# Nanobody substitutions against an Actinomycetes toxin

The target is the toxin component of an Actinomycetes toxin-antitoxin system, or possibly one domain of it: MRQNLTDDDILYATAWPQWIEPLDEEDPHRELRLGFDPNGRLLEIVVLIFDSGNELVIHAMKARQQYLRLLRNPPLYPK

The starting binder is a 121-residue nanobody: EVQLVESGGRLVRTGGSLRLSCAASGRTDNIYSMGWFRQAPGKEREVVAAINWSSGVAWHADFVKGRFTISRDNAKNTVYLQMNSLKPEDTAVYYCAANVAYPGSGATDYWGQGTQVTVSS

Backbone model:
């Protein structure tokens, strides 16, 4: 269930991804991150990255099941 | 392949301060984030703090907020953990870790050997 994601859940997953993918080459640009939250949920996160190095999370949800097949390593701290 | 070497762990009194360092070498161009983890005997390893390498955005666990600060020096490929107001509960082996990520593939985590921090009464 995507409901009830906390800021802490999102911050950790954003900082320690299991997968990253640039979505465009614009400025600012979008980057997809897949990362586990502290409770072991895989999150799908889109970050807007500015030339300054600042980041803004513009999308976060429990990752769609298809992304589970991309992961090769277990989560660092699955909760 | 990334090699991580921690330093700075030692015995300190309650209320004291320490600064841990972790130098990365090898194929460091793809380090995405670095972080500090700790493990006390008989307990699970837990994340203490993490920092995104390019942006400098940091995350700290609630149990260390206001006391510990992660920072980095990109030119030296080094991450630091400033530890203030230390408590006996902070006694653990502290591990440095690096998250190496390539676009379109999974990330790989590399670990240091650990440095012992002991906080006495």
């Amino acid at each position: 269930m995507r409901q009830n994601l906390t800021d802490d859940d999102i911050l950790y997953a954003t900082a320690w991804p299991q997968w990253i993918e640039p979505l465009d080459e614009e400025d600012p640009h979008r980057e997809l991150r897949l990362g586990f939250d502290p409770n072991g949920r895989l999150l799908e996160i889109v970050v807007l990255i500015f030339d300054s190095g600042n980041e803004l999370v513009i999308h976060a949800m429990k990752a769609r099941q298809q992304y589970l097949r991309l992961l090769r390593n277990p989560p660092l701290y699955p909760k | 392949e990334v090699q991580l070497v921690e330093s700075g762990g030692r015995l300190v009194r309650t209320g004291g301060s320490l600064r841990l360092s972790c130098a990365a070498s090898g194929r460091t161009d793809n380090i995405y984030s670095m972080g500090w983890f700790r493990q006390a005997p008989g307990k699970e390893r837990e994340v203490v703090a993490a920092i995104n390498w390019s942006s400098g955005v940091a995350w700290h666990a609630d149990f260390v907020k206001g006391r510990f600060t992660i920072s980095r020096d990109n030119a030296k490929n080094t991450v630091y953990l400033q530890m203030n107001s230390l408590k006996p509960e902070d006694t653990a082996v502290y591990y440095c870790a690096a998250n190496v990520a390539y676009p379109g593939s999974g990330a790989t985590d590399y670990w240091g050997q650990g440095t012992q921090v002991t906080v006495s009464s």

The site on the target includes helical residues (D8, L11, Y12, T14, A15), strand residues (Q18, W19, I20, R33, G53, E55) and loop residues (W16, P17, P38, P78, K79). All structures and outcomes here are computed predictions, untested by experiment.

Each mutant is made from, and compared with, the best design so far, called the reference. Numbering runs sequentially along each chain, not by an antibody scheme, and residues belong to the binder unless marked as the target's.

## 1. D109→L

If you make D109→L in CDR3, predicted binding goes down. Leucine replaces a carboxylate with a hydrophobic group of similar shape, so the position may prefer a polar side chain. Neither the starting design nor this mutant docks convincingly, which leaves no contacts to check that against.

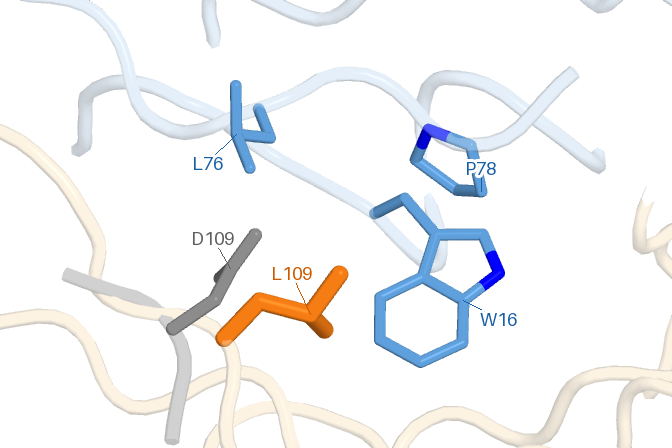
D109→L, with the old side chain in gray, the new one in orange, and target W16, L76 and P78 in blue. Only one of the repeated predictions is pictured each time, with dashes for its possible hydrogen bonds; the text follows the consensus of the predictions, so the two can differ.

## 2. A98→L + P103→F + D109→M

The computed outcome for A98→L + P103→F + D109→M, compared with the reference, is a loss. All three add hydrophobic bulk to CDR3, and losing the proline also frees the backbone. The binder still has no reliable placement, and the three effects cannot be separated.

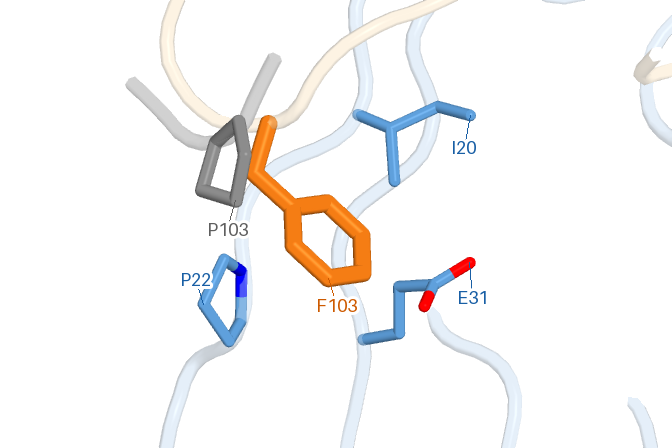
P103→F with target I20, P22 and E31.

## 3. Y102→D

Y102→D is predicted to be about neutral for binding. Exchanging an aromatic ring for a short acid is a drastic change in chemistry, so this CDR3 side chain may contribute little here. The pose remains uncertain, and the tyrosine stays.

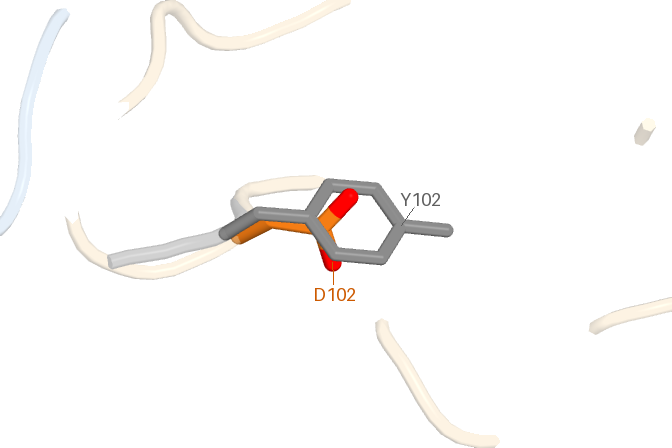
Y102→D, with no target residue near enough to draw.

## 4. G35→N

The G35→N substitution hurts modelled binding. It adds a polar side chain at the end of CDR1, where the fold may have little room for one. With neither version placed reliably on the target, that is only a guess.

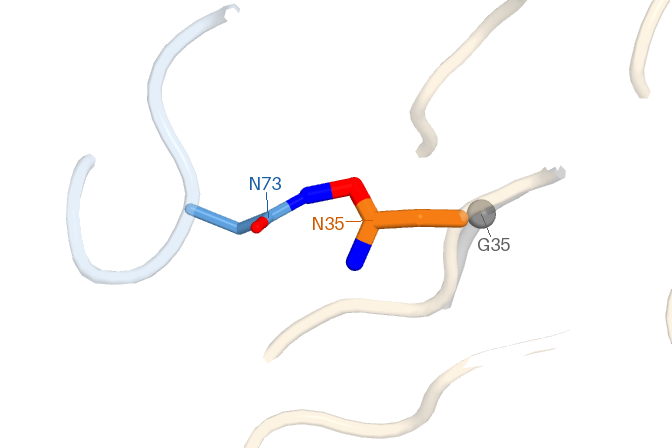
G35→N near target N73, with the old binder laid onto the new pose.

## 5. G106→Y

With G106→Y, predicted binding stays roughly where it is. CDR3 seems to tolerate a large ring here, but the extra surface does not settle the binder on the target. The starting design remains the reference.

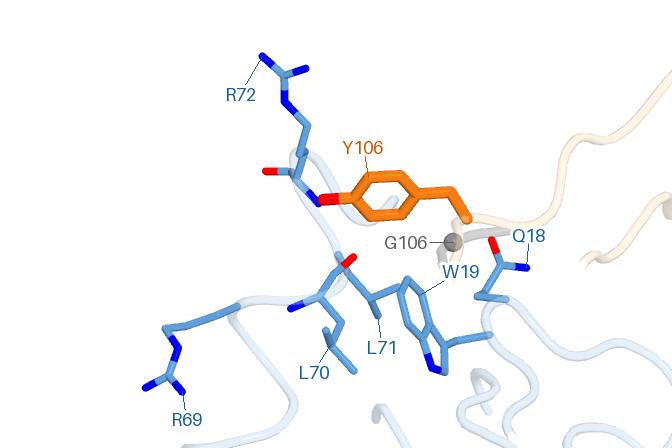
G106→Y with target Q18, W19 and R69 through R72.

## 6. S105→G + T108→V

For S105→G + T108→V, the predicted result is a loss. Each removes a hydroxyl from CDR3, the first adding flexibility and the second keeping the branched shape. The docking is too uncertain to say which matters.

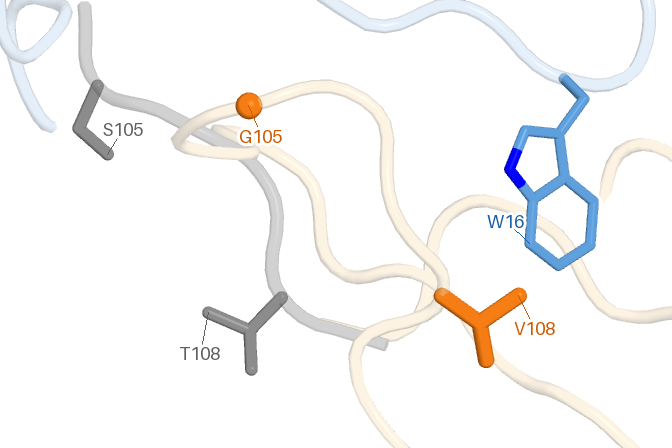
S105→G + T108→V near target W16, with the old binder laid onto the new pose.

## 7. S33→D

S33→D is expected to be detrimental to binding. A small neutral side chain in CDR1 becomes a charged one, which would be costlier to bury. There is still no dependable interface to explain the result, and the reference is unchanged.

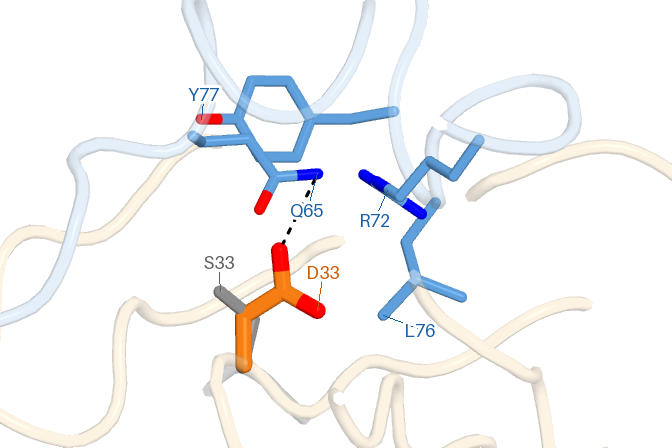
S33→D with target Q65, R72, L76 and Y77, the old binder superposed on the new pose.

## 8. S105→G + A107→L

The S105→G + A107→L pair helps predicted binding and becomes the reference. For the first time, the binder takes up a well-defined position. L107 lies against target P17, Q18, W19 and I20, and its backbone hydrogen-bonds to that of target Q18. G105 makes a similar main-chain bond with target I20.

This looks like CDR3 pairing with the edge of a target strand, with leucine covering the adjacent surface. Glycine was not enough alongside T108→V, which points toward the leucine, but neither substitution is tested alone.

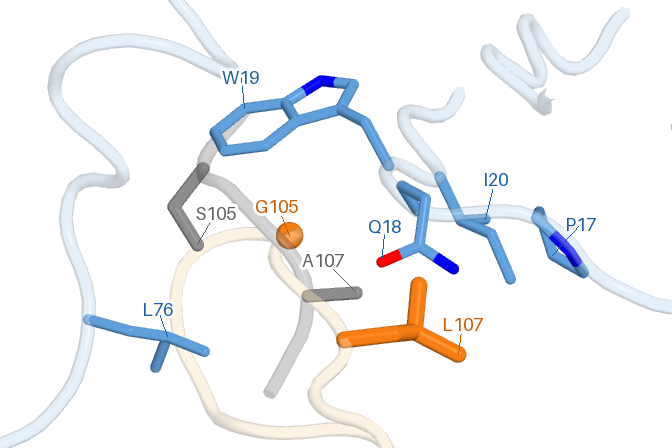
A107→L + S105→G with target P17, Q18, W19, I20 and L76.

## 9. L107→D

Make L107→D and predicted binding falls sharply. The reference has leucine against target P17 through I20, whereas the mutant can no longer be placed reliably. Aspartate could in principle make the same backbone bond to target Q18, so the pairing probably needs the support of a suitable hydrophobic side chain. L107 stays.

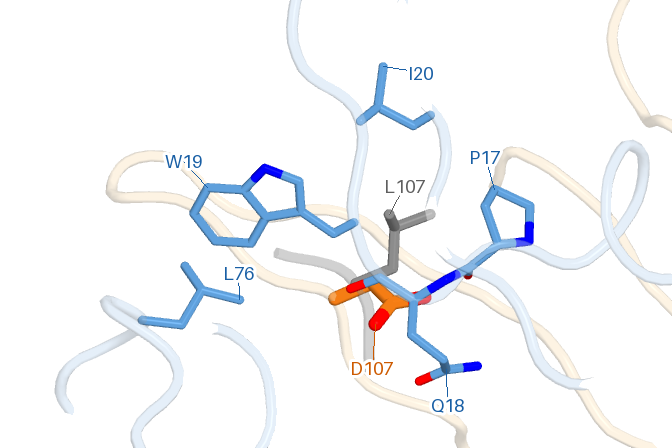
L107→D laid onto the earlier design's pose, with target P17 through I20 and L76.

## 10. A50→Y + G104→Y + G105→L

The modelled outcome for A50→Y + G104→Y + G105→L is a large loss. In the reference, A50 of CDR2 sits against target W16, G104 grazes target W19 and P75, and G105 bonds to the backbone of target I20. With all three enlarged, the defined pose disappears. Tyrosine may crowd target W16, or CDR3 may need its glycines to follow the strand; this mutant cannot tell us which.

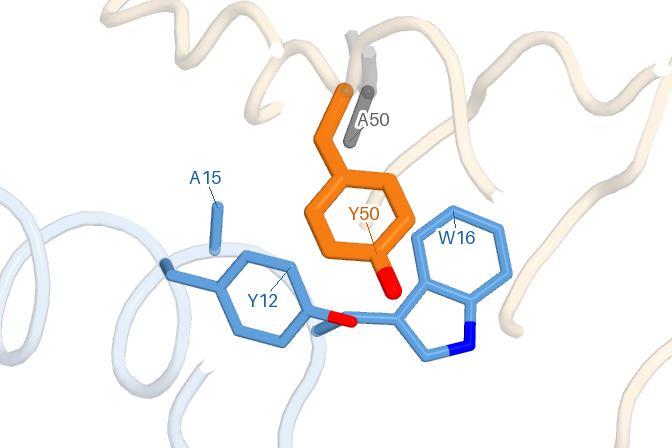
A50→Y with target Y12, A15 and W16.

## 11. A101→L

A101→L is predicted to be beneficial and is carried forward. Alanine at this CDR3 position makes no consistent contact, while leucine just reaches target I20. Over in CDR2, W59 gains a hydrogen bond and packing with target D8. Since the leucine contact is so light, some of the benefit may come from a small reseating of the whole binder.

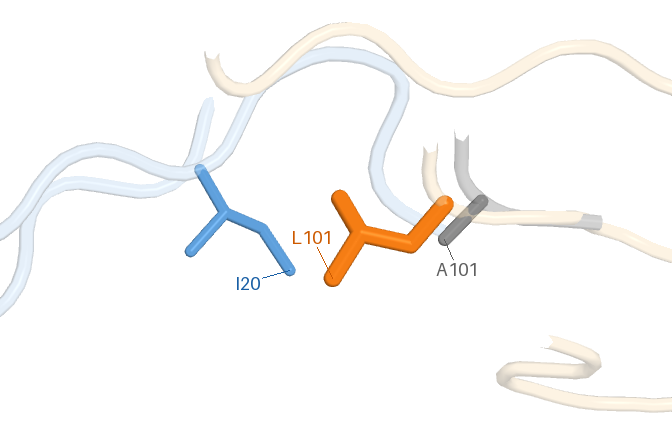
A101→L beside target I20.

## 12. W59→L + A97→Y + L107→F

The W59→L + A97→Y + L107→F combination badly hurts computed binding. In the reference, W59 hydrogen-bonds to target D8 and lies against target D8, L11, Y12 and P38. A97 touches target W16, and L107 covers target P17 through I20.

The mutant has no trustworthy pose. Leucine lacks the indole's breadth and hydrogen-bond donor, and both new rings need more room than the side chains they replace. Any of these could be responsible.

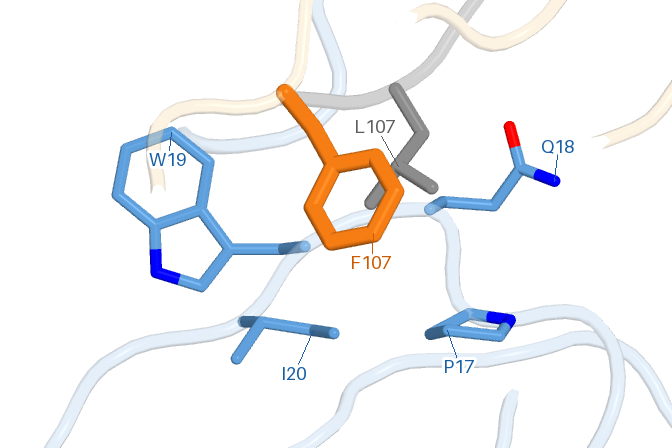
L107→F with target P17, Q18, W19 and I20.

## 13. Y32→H

If you make Y32→H in CDR1, predicted binding drops. Histidine keeps the tyrosine's packing against target P17 and I20 but loses the hydrogen bond to target R33, perhaps because it is shorter. Framework V47 also loses contact with target P38. These losses plausibly account for the result, and the reference stands.

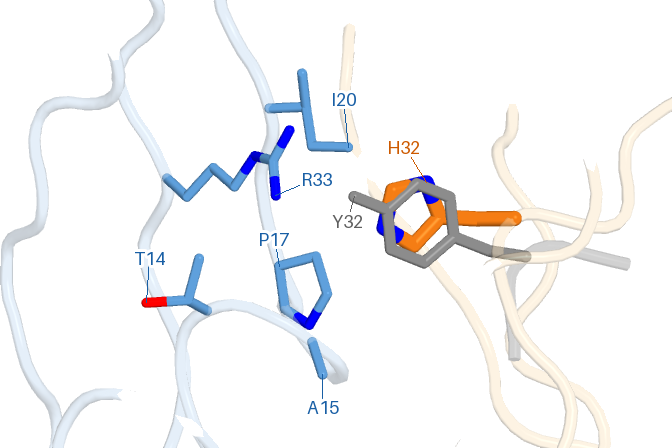
Y32→H with target T14, A15, P17, I20 and R33.

## 14. Y32→H + N52→I + D109→N

For Y32→H + N52→I + D109→N, the computed outcome is a gain, and all three enter the reference. N52 in CDR2 has no persistent contact, whereas I52 rests on target T14 and A15. H32 again keeps target P17 and I20 and gives up the bond to target R33, but now hydrogen-bonds to the backbone of target T14. N109 preserves the aspartate's hydrogen bond and packing with target W16, without the charge. Both V47 and W59 lose contact with target P38.

Because Y32→H alone is unfavorable, the gain presumably depends on one or both of its companions. The new packing at 52 is an attractive explanation, but it is not isolated.

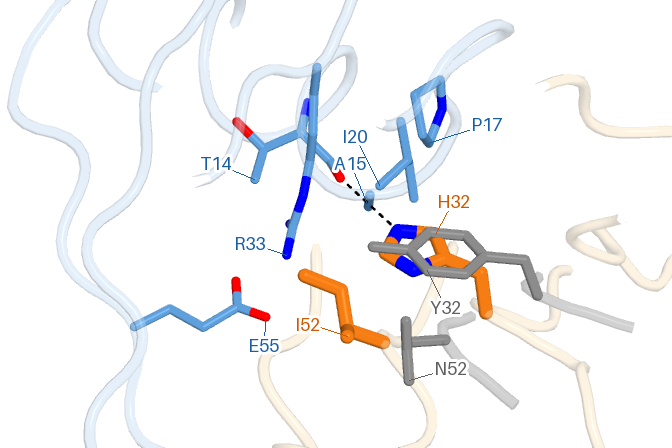
Y32→H + N52→I with target T14, A15, P17, I20, R33 and E55.

## 15. I52→Y + G104→W

I52→Y + G104→W is expected to weaken binding relative to the reference. Y52 keeps the packing with target A15 but not T14, and hydrogen-bonds to both their backbones and to target R33. Where G104 only brushes target W19 and K79, W104 lies against target W19, Y77 and P78. H32 shifts its hydrogen bond from the backbone of target T14 to that of A15, and W59 regains target P38.

These richer contacts do not explain the loss. Burying polar groups or restricting a glycine-rich loop may cost more than the new interactions return.

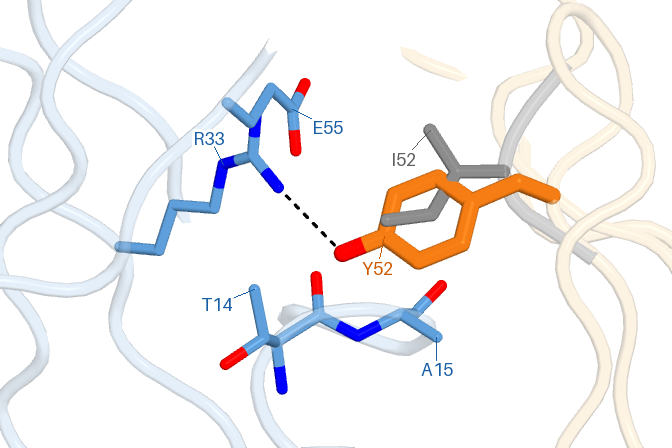
I52→Y with target T14, A15, R33 and E55.

## 16. A97→M

The A97→M substitution severely hurts predicted binding. Methionine at the base of CDR3 still touches target W16, as alanine does, but contacts fail in all three CDRs. S33 comes away from target W16, W59 loses its bond to the backbone of target D8, and L107 loses its main-chain bond with target Q18. The longer side chain probably acts as a wedge, holding the binder off the surface.

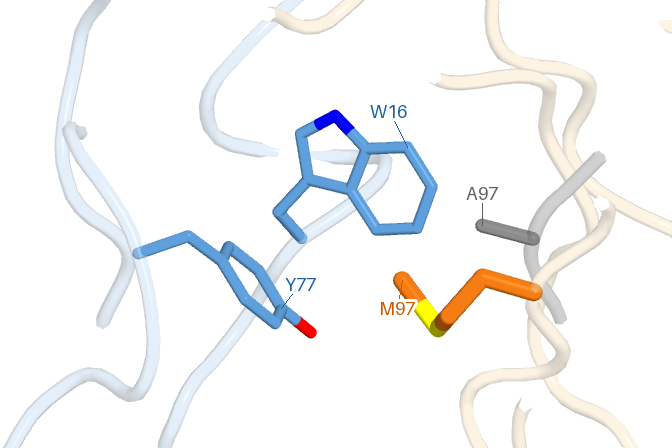
A97→M with target W16 and Y77.

## 17. I52→R

With I52→R, modelled binding goes down. Arginine gives up the isoleucine's packing on target T14 and A15 and forms a salt bridge with target E55, but it also brings positive charge close to target R33. H32 loses its bond to the backbone of target T14. The salt bridge apparently cannot pay for the repulsion and lost contacts, so I52 stays.

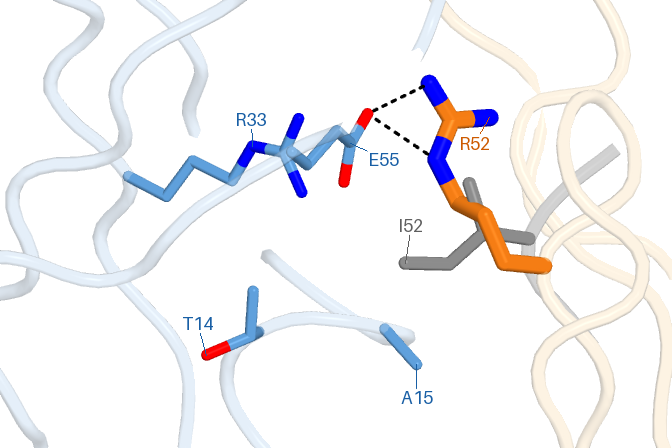
I52→R with target T14, A15, R33 and E55.

## 18. V57→I

The predicted outcome for V57→I is a gain, making this mutant the reference. Valine in CDR2 only skims target L11, while isoleucine settles against target E55, and nearby S55 now packs there too. One extra methylene seems to improve the local fit, plausibly against the aliphatic part of the glutamate.

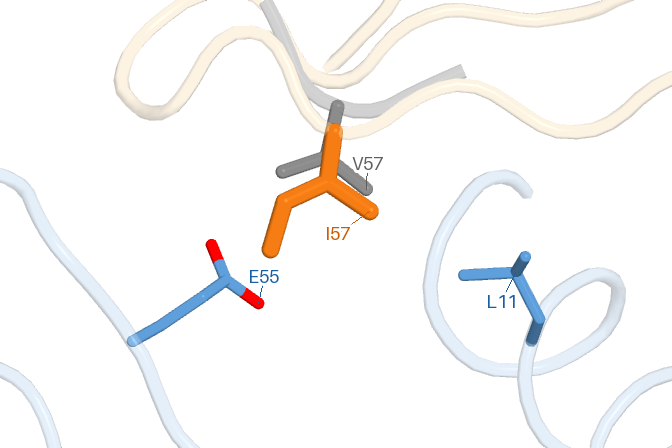
V57→I with target L11 and E55.

## The final design

The best design is mutant 18, which is predicted to bind far better than the start and has a confidently modelled interface. It carries Y32→H + N52→I + V57→I + A101→L + S105→G + A107→L + D109→N.

Its sequence is: EVQLVESGGRLVRTGGSLRLSCAASGRTDNIHSMGWFRQAPGKEREVVAAIIWSSGIAWHADFVKGRFTISRDNAKNTVYLQMNSLKPEDTAVYYCAANVLYPGGGLTNYWGQGTQVTVSS

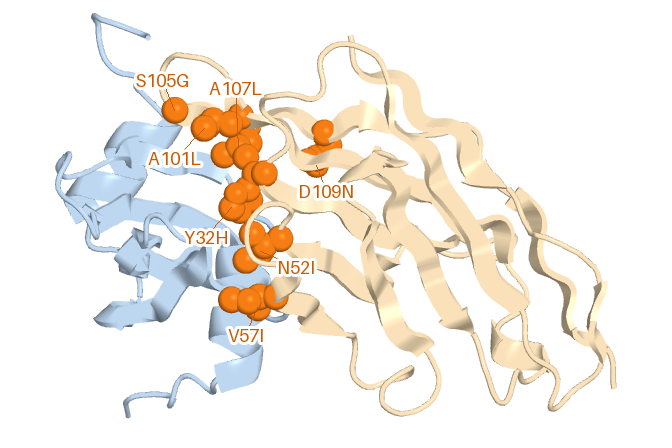
The whole final complex, with the target in pale blue, the binder in pale orange and side chains that differ from the start as orange spheres.

## What this target wants from a binder

The predictions favor a close fit around target W16, which is surrounded by binder S33, F37, A50, A97, N99 and N109. Position 97 does best small, since methionine alone brings a large predicted loss. The same may hold at 50, although it is only enlarged in combination. At 109, both aspartate and asparagine hydrogen-bond to target W16, and a polar side chain looks preferable to a hydrophobic one.

They also favor backbone pairing along the target strand, with G105 bonded to target I20 and L107 to target Q18. Leucine suits 107, where aspartate is strongly disfavored. L101 adds packing on target I20, and G104 makes a main-chain bond with target K79. Both mutants that enlarge G104 fare worse, though each carries other substitutions.

Around the target helix, the favored design has W59 spanning target D8, L11 and Y12, and a medium-sized aliphatic residue at 52 on target T14 and A15. Nearby, I57 and S55 meet target E55. A ring at 32 covers target P17 and I20, with histidine favored only in the company of I52 and N109. Framework K65 forms a salt bridge with target D8, while D62 puts a like charge near it; neither is varied here.

The predictions argue against bulk beside target W16, an acid at 107 and positive charge next to target R33. They favor modest aliphatic additions that leave the backbone pairing intact over large side chains that merely touch more of the target.